A small, polar serine sits amid alanines, leucines and other greasy side chains on a helical face of our target, an EAL domain-containing protein from Pseudomonadota and a putative c-di-GMP phosphodiesterase. Facing it is a 66-residue minibinder. None of the binders here has been made or tested, so every structure and binding effect is a computed prediction.

Target sequence: MTVRFEELTLHYQPQYFADGSRMAAVEALLRVLKPTPRLMRPGDVLAHFSDPADAERLDYWVFRRACADAVAWPGLTVSINLSADRFRDPVLVDRLVAICDEVGIGHDRVEIEIVESAYIGDFDAALATIERLRAVGFRIALDDFGTGYSSLSYLLRLPVDKLKIDKCFIDDIGSMRAVAIVQSVIALARALGLRVTAEGVETEAQRRFLKAAGCHYLQGWLFSKAVAPEEIGHLLAAERPAVPVRPPA

Starting binder: SPLLDFARTNLEGLKAGGADPAVAEFFIHVFTELRDFKAKTPEERAAYDEYIREAKEVLERIRRAQ

Modelled complex:
Amino acid sequence: MTVRFEELTLHYQPQYFADGSRMAAVEALLRVLKPTPRLMRPGDVLAHFSDPADAERLDYWVFRRACADAVAWPGLTVSINLSADRFRDPVLVDRLVAICDEVGIGHDRVEIEIVESAYIGDFDAALATIERLRAVGFRIALDDFGTGYSSLSYLLRLPVDKLKIDKCFIDDIGSMRAVAIVQSVIALARALGLRVTAEGVETEAQRRFLKAAGCHYLQGWLFSKAVAPEEIGHLLAAERPAVPVRPPA
Amino acid sequence: SPLLDFARTNLEGLKAGGADPAVAEFFIHVFTELRDFKAKTPEERAAYDEYIREAKEVLERIRRAQ
Repeated sequence: MTVRFEELTLHYQPQYFADGSRMAAVEALLRVLKPTPRLMRPGDVLAHFSDPADAERLDYWVFRRACADAVAWPGLTVSINLSADRFRDPVLVDRLVAICDEVGIGHDRVEIEIVESAYIGDFDAALATIERLRAVGFRIALDDFGTGYSSLSYLLRLPVDKLKIDKCFIDDIGSMRAVAIVQSVIALARALGLRVTAEGVETEAQRRFLKAAGCHYLQGWLFSKAVAPEEIGHLLAAERPAVPVRPPA
Repeated sequence: SPLLDFARTNLEGLKAGGADPAVAEFFIHVFTELRDFKAKTPEERAAYDEYIREAKEVLERIRRAQ
């Protein structure tokens, strides 16, 4: 292994309520602390951790670091990407619980993001893993939704809590086809009782459209890029008024 | 049912719009999956079957207009 954990960090991209008023969650994203020609992007990191044991260590390092950072942000959900290989690990749930207990974060503050490859090939095993994760208090989000009809079958059959609508649909929202599909996917998710986050929001027009379509949370450069953990604290502090002015709900 | 309401609302939108055939194909697939995995009663299944039929009629209409 030619990459050390000292060369890695996590940045966090805020997810806001669709009205743009407040941060609701952050997504943990792997970053290189000091980029070099050898190691510029997260994809370069993953290539260096291709050995299964190294990939396992990286995945649990990411989870632990994200949970530890999130202790400083009470009230926020931290969303953490989980690889397909970890999802097949029989001790996954016990290890994630142990990490959360050690760092002192409530399980209901942790959202696990999974992609299609986590449940393709052995749907029954994936279903069982999702049920166990939810039974101990973790929330589950389906990531990268919108890339084909097979994704829909899994959305209808998996007991997840949130759907994330991929950037590629948000980028093309100017077409009548993309608008109709995005509106319908959001409406379907809501009819299933799911929360919906849309990624790649870059314009106020996109925000207004997605809010009107019923999206719950938004993520994208309109609000914030992924930032260092210290900056999350600054952004939260900037949201709180000096005098309480919000009426109770 | 919220899923039946979803299906009916989107079918009506499909019928009223100047629809892209890809949108009609999307809904045929969605309604088929809802019928197969979420219909709880024969009545619900029959409703989805009707929605599928109507969405296919819209798709055929769009294709003839091409």

That serine is the target's Ser184. The binder approaches it with two helices, the second of which also reaches the target's stretch from Tyr149 to Arg157. Each variant is built on the running best, initially the starting binder.

## Variant 1: Phe6Trp, Phe27Tyr and Glu33Gln

The binder's Phe6 lies against target Ser184, Ala187 and Leu188, and its Phe27 also meets Ser184. Its Glu33 touches target Leu152 and hydrogen-bonds to Ser153. Versus the running best, the triple mutant is predicted to bind worse.

Both new rings hydrogen-bond to Ser184, Trp6 through the serine's backbone, while Gln33 loses the bond to Ser153. No single mutation can be blamed, but new hydrogen bonds evidently don't guarantee a gain.

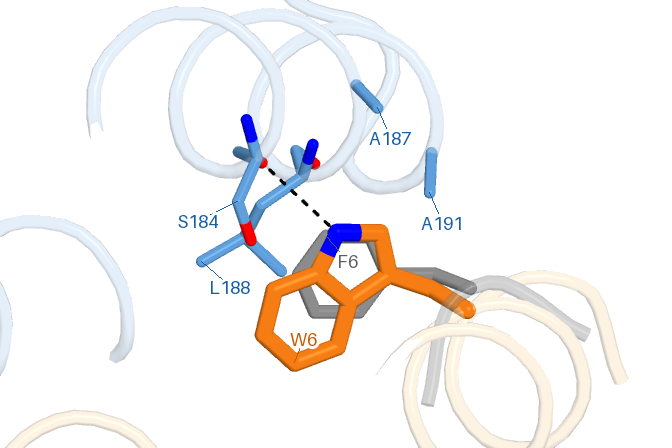
Phe6Trp beside target Ser184, Ala187 and Leu188, with the old side chain in gray, the new one in orange and target residues in blue. Dashes in these pictures mark polar contacts in a single prediction; the text goes by what most predictions agree on, which may be fewer bonds.

## Variant 2: Leu3Val and Phe6Asn

The binder's Leu3 rests on target Ala191 and Leu192, next to the patch under Phe6. Were the binder to take on both mutations, the expected result would be a large loss of binding.

The variant has no reliably predicted position on the target. Shrinking both side chains, and making one polar, probably strips away too much hydrophobic contact.

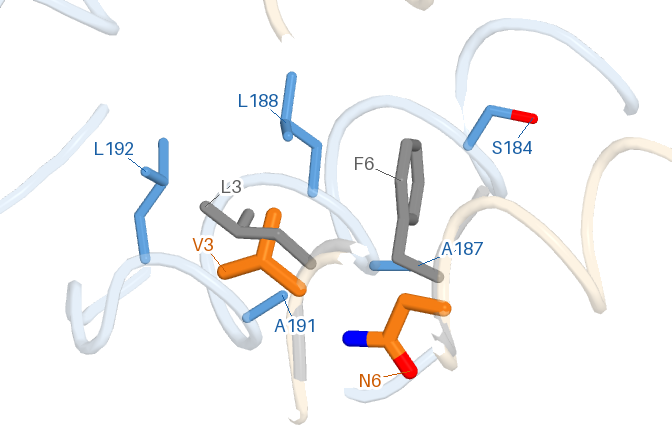
Phe6Asn and Leu3Val, laid onto the earlier design's pose, near target Ser184, Leu188, Ala191 and Leu192.

## Variant 3: Lys38Leu

The binder's Lys38 leans on target Leu156 and hydrogen-bonds to its backbone. The Lys38Leu variant is modelled to bind less tightly than the running best.

Its placement is uncertain. Leucine's side chain cannot donate a hydrogen bond, which suggests that the lysine's polar tip matters.

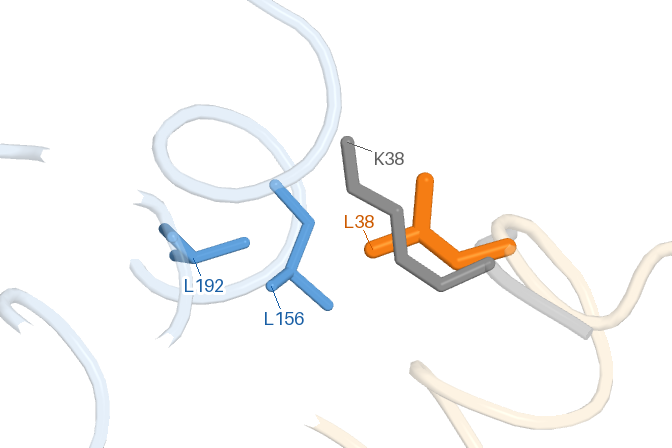
Lys38Leu with target Leu156 and Leu192.

## Variant 4: Asp20Tyr, Phe26Ser and His29Thr

Asp20, in the binder's loop, touches target Arg177, and binder Phe26 covers target Ile181. The binder's His29 meets target Leu152 and hydrogen-bonds to the backbone of Tyr149. The predicted effect of these mutations is sharply reduced engagement of the target.

No dependable complex emerges. Removing the rings from helix 2 is a plausible cause, though the loop mutation may contribute.

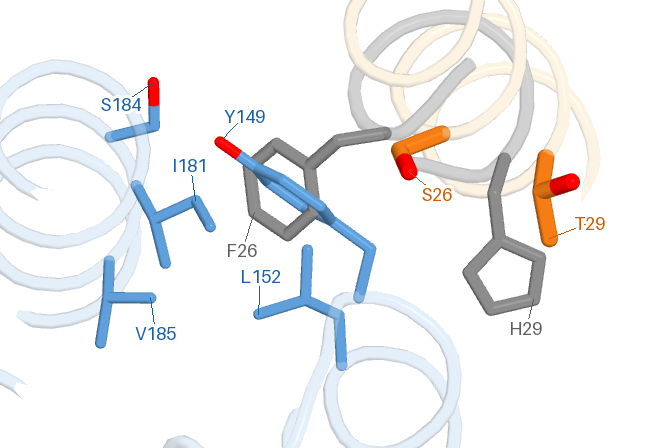
Phe26Ser and His29Thr with target Tyr149, Leu152 and Ile181.

## Variant 5: Leu3Phe

Near the start of the binder's helix 1, Leu3 contacts target Ala191 and Leu192. With Leu3Phe in place, the binder is predicted to underperform the running best.

The ring reaches the same residues, but the binder's Pro2 comes away from Ala191. The extra bulk may prop up this end of the helix.

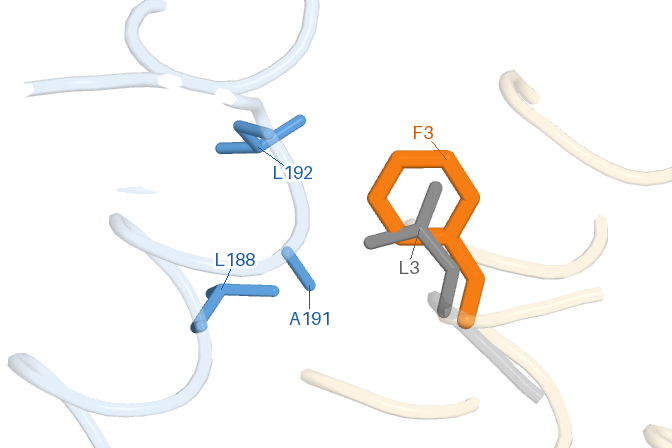
Leu3Phe with target Leu188, Ala191 and Leu192.

## Variant 6: Phe26Val

Here the binder's Phe26, which sits on target Ile181, changes alone. Introduced into the running best, Phe26Val produces a computed loss in binding.

Where this variant docks is unclear. Valine is hydrophobic too, so the position probably needs size or shape as well as greasiness.

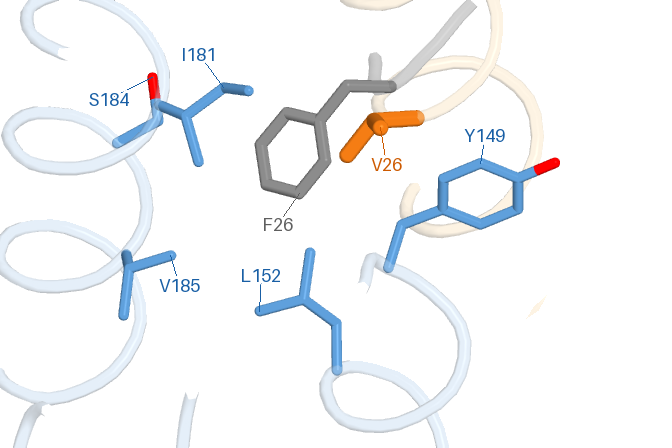
Phe26Val with target Tyr149, Leu152, Ile181 and Val185.

## Variant 7: Phe26Ile

The same ring over target Ile181 now gives way to a side chain one carbon larger than valine. Versus the running best, Phe26Ile is expected to bind worse.

Ile26 touches target Tyr149 and Ile181, but contacts slip elsewhere: binder Phe6, Val23 and His29 part from target Ser184, Arg177 and Leu152, respectively. A branched side chain may seat the binder differently than a flat ring does.

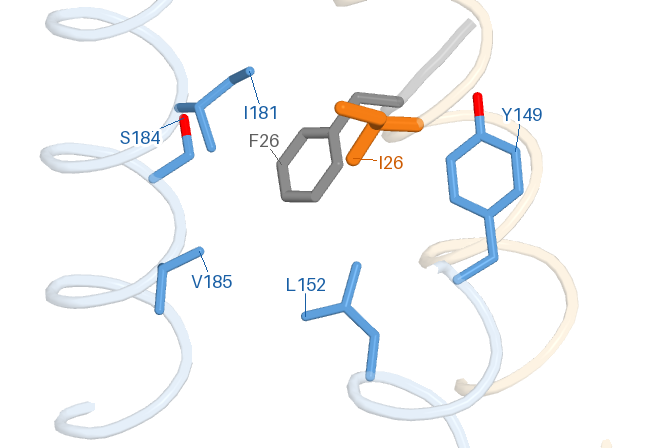
Phe26Ile among target Tyr149, Leu152, Ile181 and Val185.

## Variant 8: Glu25Ser

The binder's Glu25 has no consistent contact with the target. Were it to become serine, the predicted result would be a loss of binding.

Ser25 only grazes target Tyr149, and binder Glu33 shifts from target Leu152 to Leu156. These small changes don't explain the result.

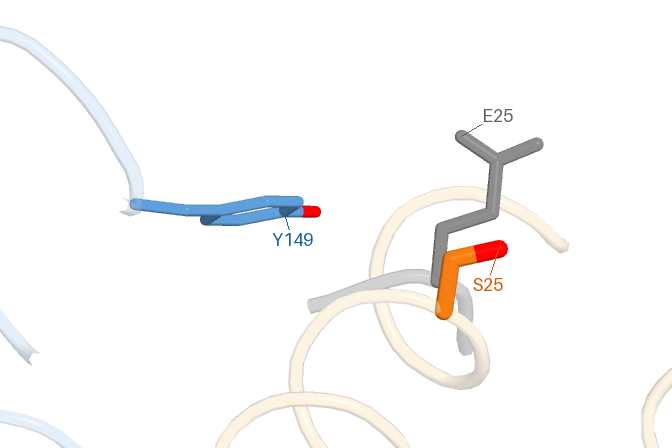
Glu25Ser beside target Tyr149.

## Variant 9: Asp20Pro and Phe27Leu

The binder's Asp20 lies against target Arg177, and its Phe27 against Ser184. This double variant is predicted to bind far less tightly than the running best.

It cannot be placed with confidence. Proline removes a negative charge near the arginine and restricts the loop, while leucine removes a ring beside the serine. Either could be responsible.

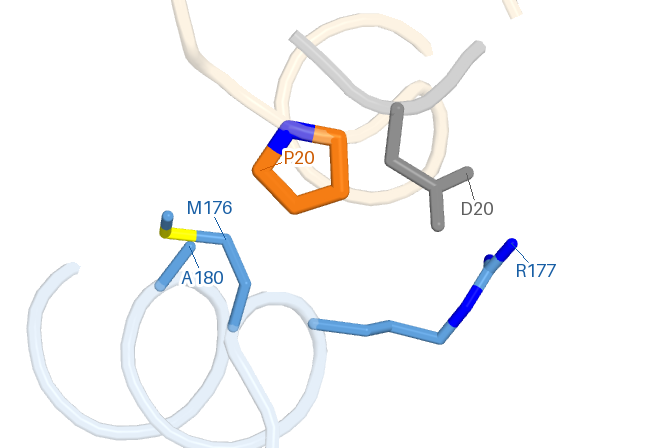
Asp20Pro with target Met176, Arg177 and Ala180.

## Variant 10: Phe6Glu

The binder's Phe6 spans target Ser184, Ala187 and Leu188. The computed effect of Phe6Glu is greatly reduced engagement relative to the running best.

No convincing binding arrangement remains. This single mutation shows how much rests on position 6, probably because burying a charge against alanine and leucine is costly where a ring fits comfortably.

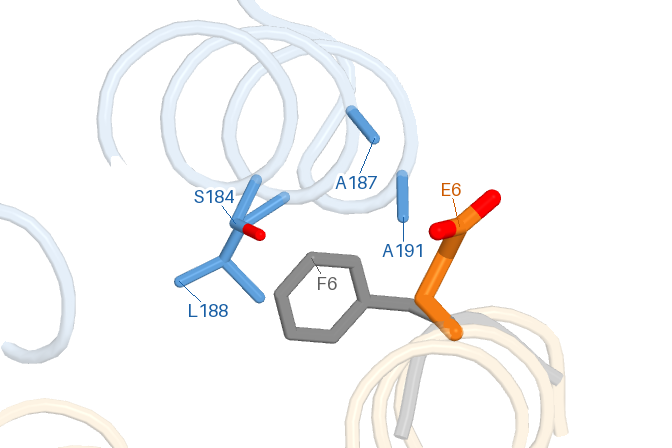
Phe6Glu with target Ser184, Ala187 and Leu188.

## Variant 11: Asn10Val

The binder's Asn10 hydrogen-bonds to target Ser184. With Asn10Val in place, the binder falls short of the running best in predicted binding.

Valine merely brushes the serine. Binder Asp20 also leaves target Arg177, and binder His29 and Glu33 leave target Leu152. A polar partner for Ser184 may help keep the interface aligned.

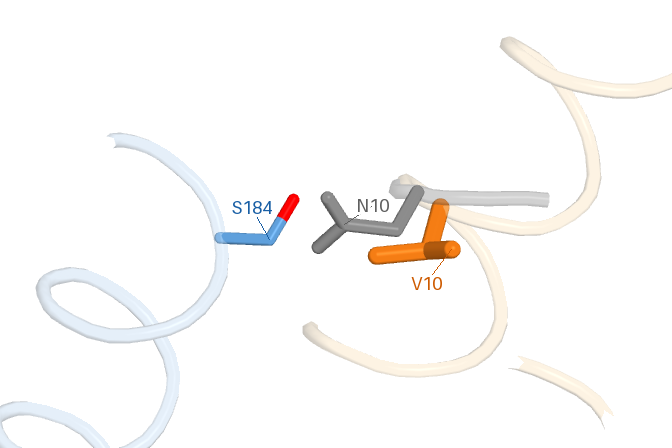
Asn10Val beside target Ser184.

## Variant 12: Phe6Tyr

This mutation adds a hydroxyl to the binder ring that covers target Ser184, Ala187 and Leu188. Introduced into the running best, Phe6Tyr produces a predicted gain in binding, and it is carried forward.

Tyr6 keeps the packing and hydrogen-bonds to both the side chain and the backbone of Ser184, while binder Asn10 loses its own bond there. Tyrosine seems to suit this mixed surface, offering a ring to the greasy part and a hydroxyl to the serine.

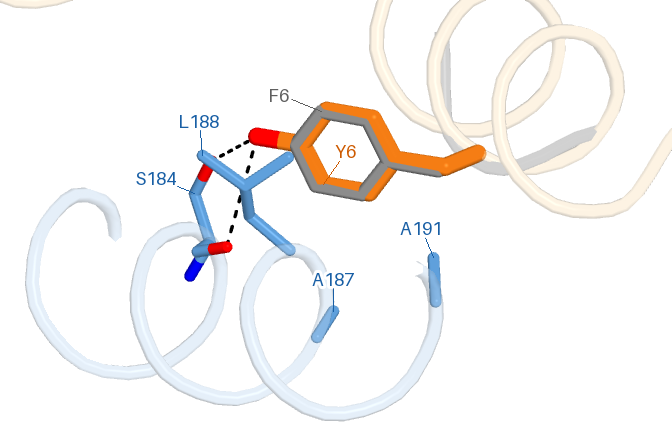
Phe6Tyr with target Ser184, Ala187 and Leu188.

## Variant 13: Glu33Leu, Phe37Tyr and Lys38Arg

In the Tyr6 binder, Glu33 touches target Leu152 and Ser153, Phe37 rests on target Arg157, and Lys38 grips target Leu156. Versus the running best, the triple mutant is modelled to bind better, so all three mutations stay.

Each new residue keeps its predecessor's partners, and Arg38 preserves the hydrogen bond to the Leu156 backbone. Binder Phe26 gains contact with Leu152 as binder Val30 loses it. Leucine may be a better neighbour for Leu152 than charged glutamate, but the credit can't be divided.

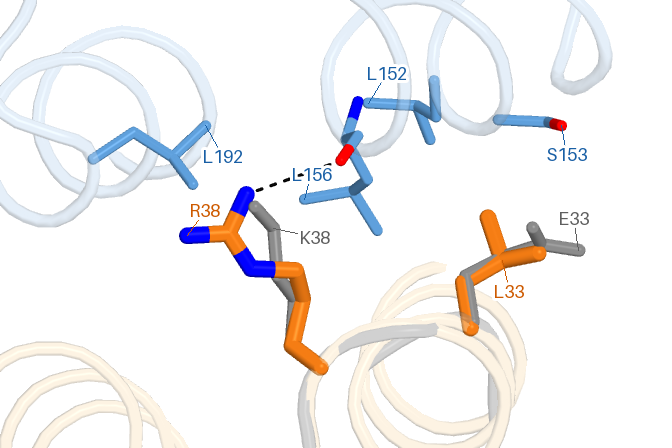
Glu33Leu and Lys38Arg with target Leu152, Ser153 and Leu156.

## Variant 14: Ala22Gly and Phe27His

The binder's Ala22 touches target Arg177, and its Phe27 abuts Ser184. Were the binder to take on both mutations, the predicted result would be improved binding. The pair joins the running best.

Gly22 just skims target Tyr149 and Arg177, while His27 both rests on Ser184 and hydrogen-bonds to it. Binder Asn10 regains its bond to the serine, and Tyr6 gives up the backbone one. A compact polar ring may fit well here, although Gly22 could contribute, and Tyr27 also bonded to Ser184 in the weaker variant 1.

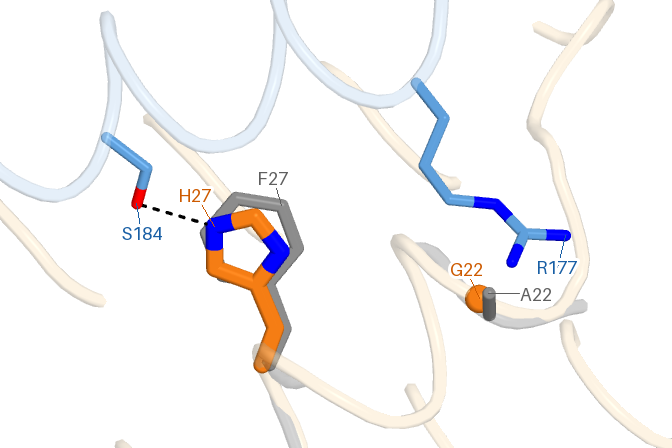
Ala22Gly and Phe27His with target Arg177 and Ser184.

## Variant 15: Tyr37His

The binder's Tyr37 lies along target Arg157. The Tyr37His variant is expected to bind about as tightly as the running best, which keeps its tyrosine.

Histidine makes the same contact, suggesting that either flat ring serves against the arginine.

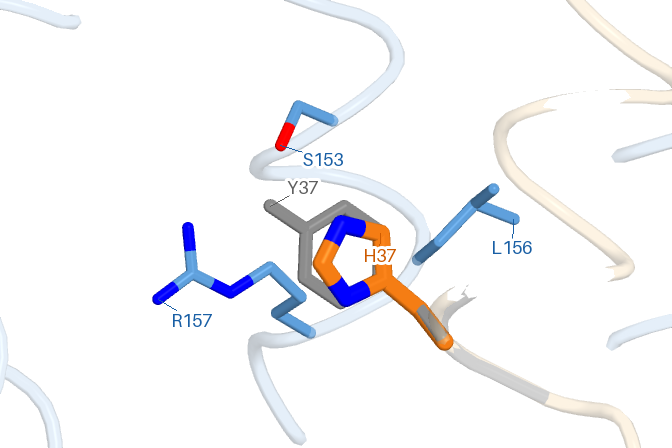
Tyr37His with target Ser153, Leu156 and Arg157.

## Variant 16: Leu3Phe

In the updated binder, Leu3 still sits on target Ala191 and Leu192. The modelled effect of Leu3Phe in this setting is reduced engagement of the target.

As in variant 5, the ring keeps those partners while binder Pro2 loses Ala191. The repeat points to a local problem of fit.

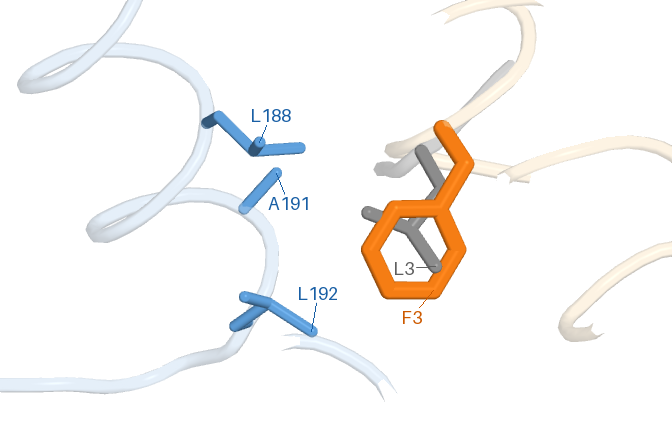
Leu3Phe beside target Leu188, Ala191 and Leu192.

## Variant 17: Pro2Ala, Tyr6Thr and Phe26Gly

The binder's Pro2 touches target Ala191, and its Tyr6 bonds to Ser184 while covering Ala187 and Leu188. Its Phe26 now nestles among target Tyr149, Leu152, Ile181 and Val185. With these mutations in place, the binder is predicted to underperform the running best by a wide margin.

No trustworthy pose results. Losing a large ring from each helix is the likeliest reason, and glycine may also weaken helix 2.

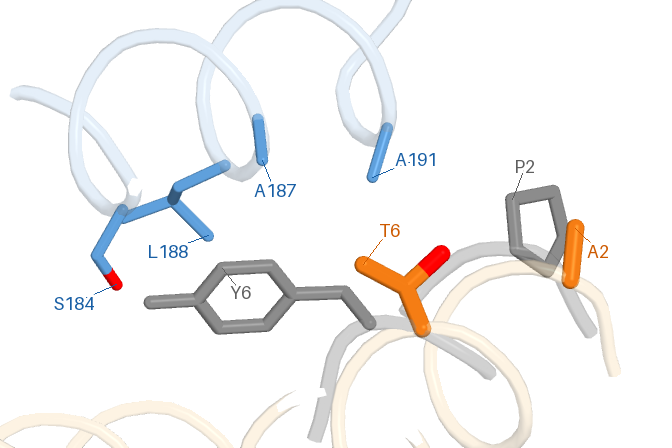
Tyr6Thr and Pro2Ala, laid onto the earlier design's pose, near target Ser184, Ala187, Leu188 and Ala191.

## Variant 18: Asn10Asp and Tyr37Ser

The binder's Asn10 hydrogen-bonds to target Ser184, and its Tyr37 rests on Arg157. Introduced into the running best, the two mutations produce a large computed loss in binding.

Asp10 still bonds to the serine, but binder His27 loses its hold there. Ser37 leaves Arg157 and scarcely reaches target Leu156. The cost may come from the new charge beside Ser184, the missing ring, or both.

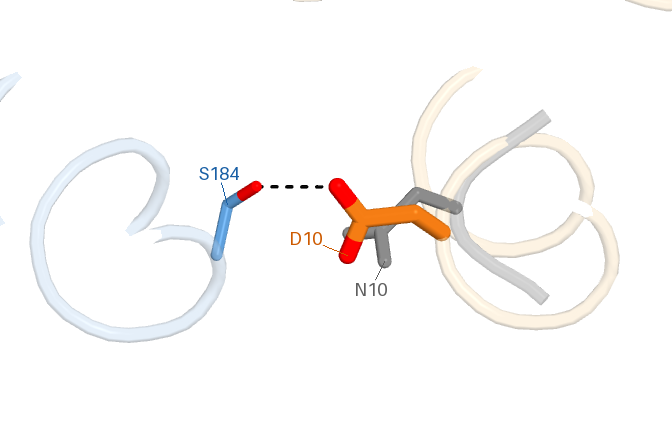
Asn10Asp beside target Ser184.

## What this target wants

The overall best is variant 14, which carries Phe6Tyr, Ala22Gly, Phe27His, Glu33Leu, Phe37Tyr and Lys38Arg. It is predicted to bind far better than the starting binder, with a confidently modelled interface.

Final binder: SPLLDYARTNLEGLKAGGADPGVAEFHIHVFTLLRDYRAKTPEERAAYDEYIREAKEVLERIRRAQ

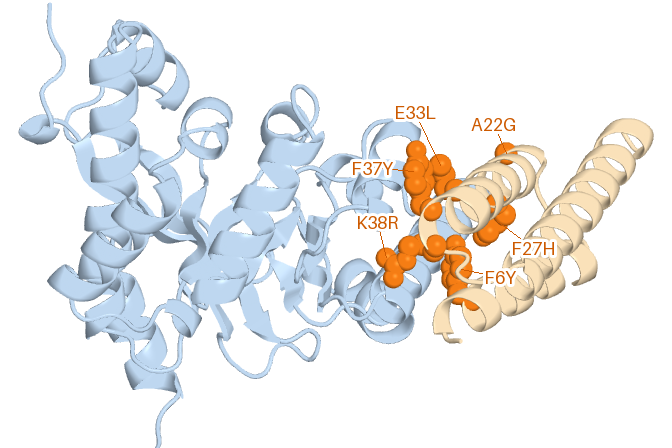
The whole final complex, with the target in pale blue, the binder in pale orange and the side chains that differ from the start as orange spheres.

The predictions favor aromatic anchors at binder positions 6 and 26: tyrosine over target Ser184, Ala187 and Leu188, and phenylalanine among target Tyr149, Leu152, Ile181 and Val185. They also favor surrounding Ser184 with neutral hydrogen-bonding partners, here the binder's Tyr6, Asn10 and His27.

Around that core, they favor leucine at binder position 3, a ring at 37 against target Arg157, and a long hydrogen-bond donor at 38 for the backbone of target Leu156. The best design also sets Leu33 against target Leu152, Ser153 and Leu156, and its Asp20 forms a salt bridge with target Arg177, though neither position is varied alone.

The predictions argue against a small or charged residue at binder position 6, a smaller or branched one at 26, phenylalanine at 3, and greasy replacements for the polar side chains at 10 and 38.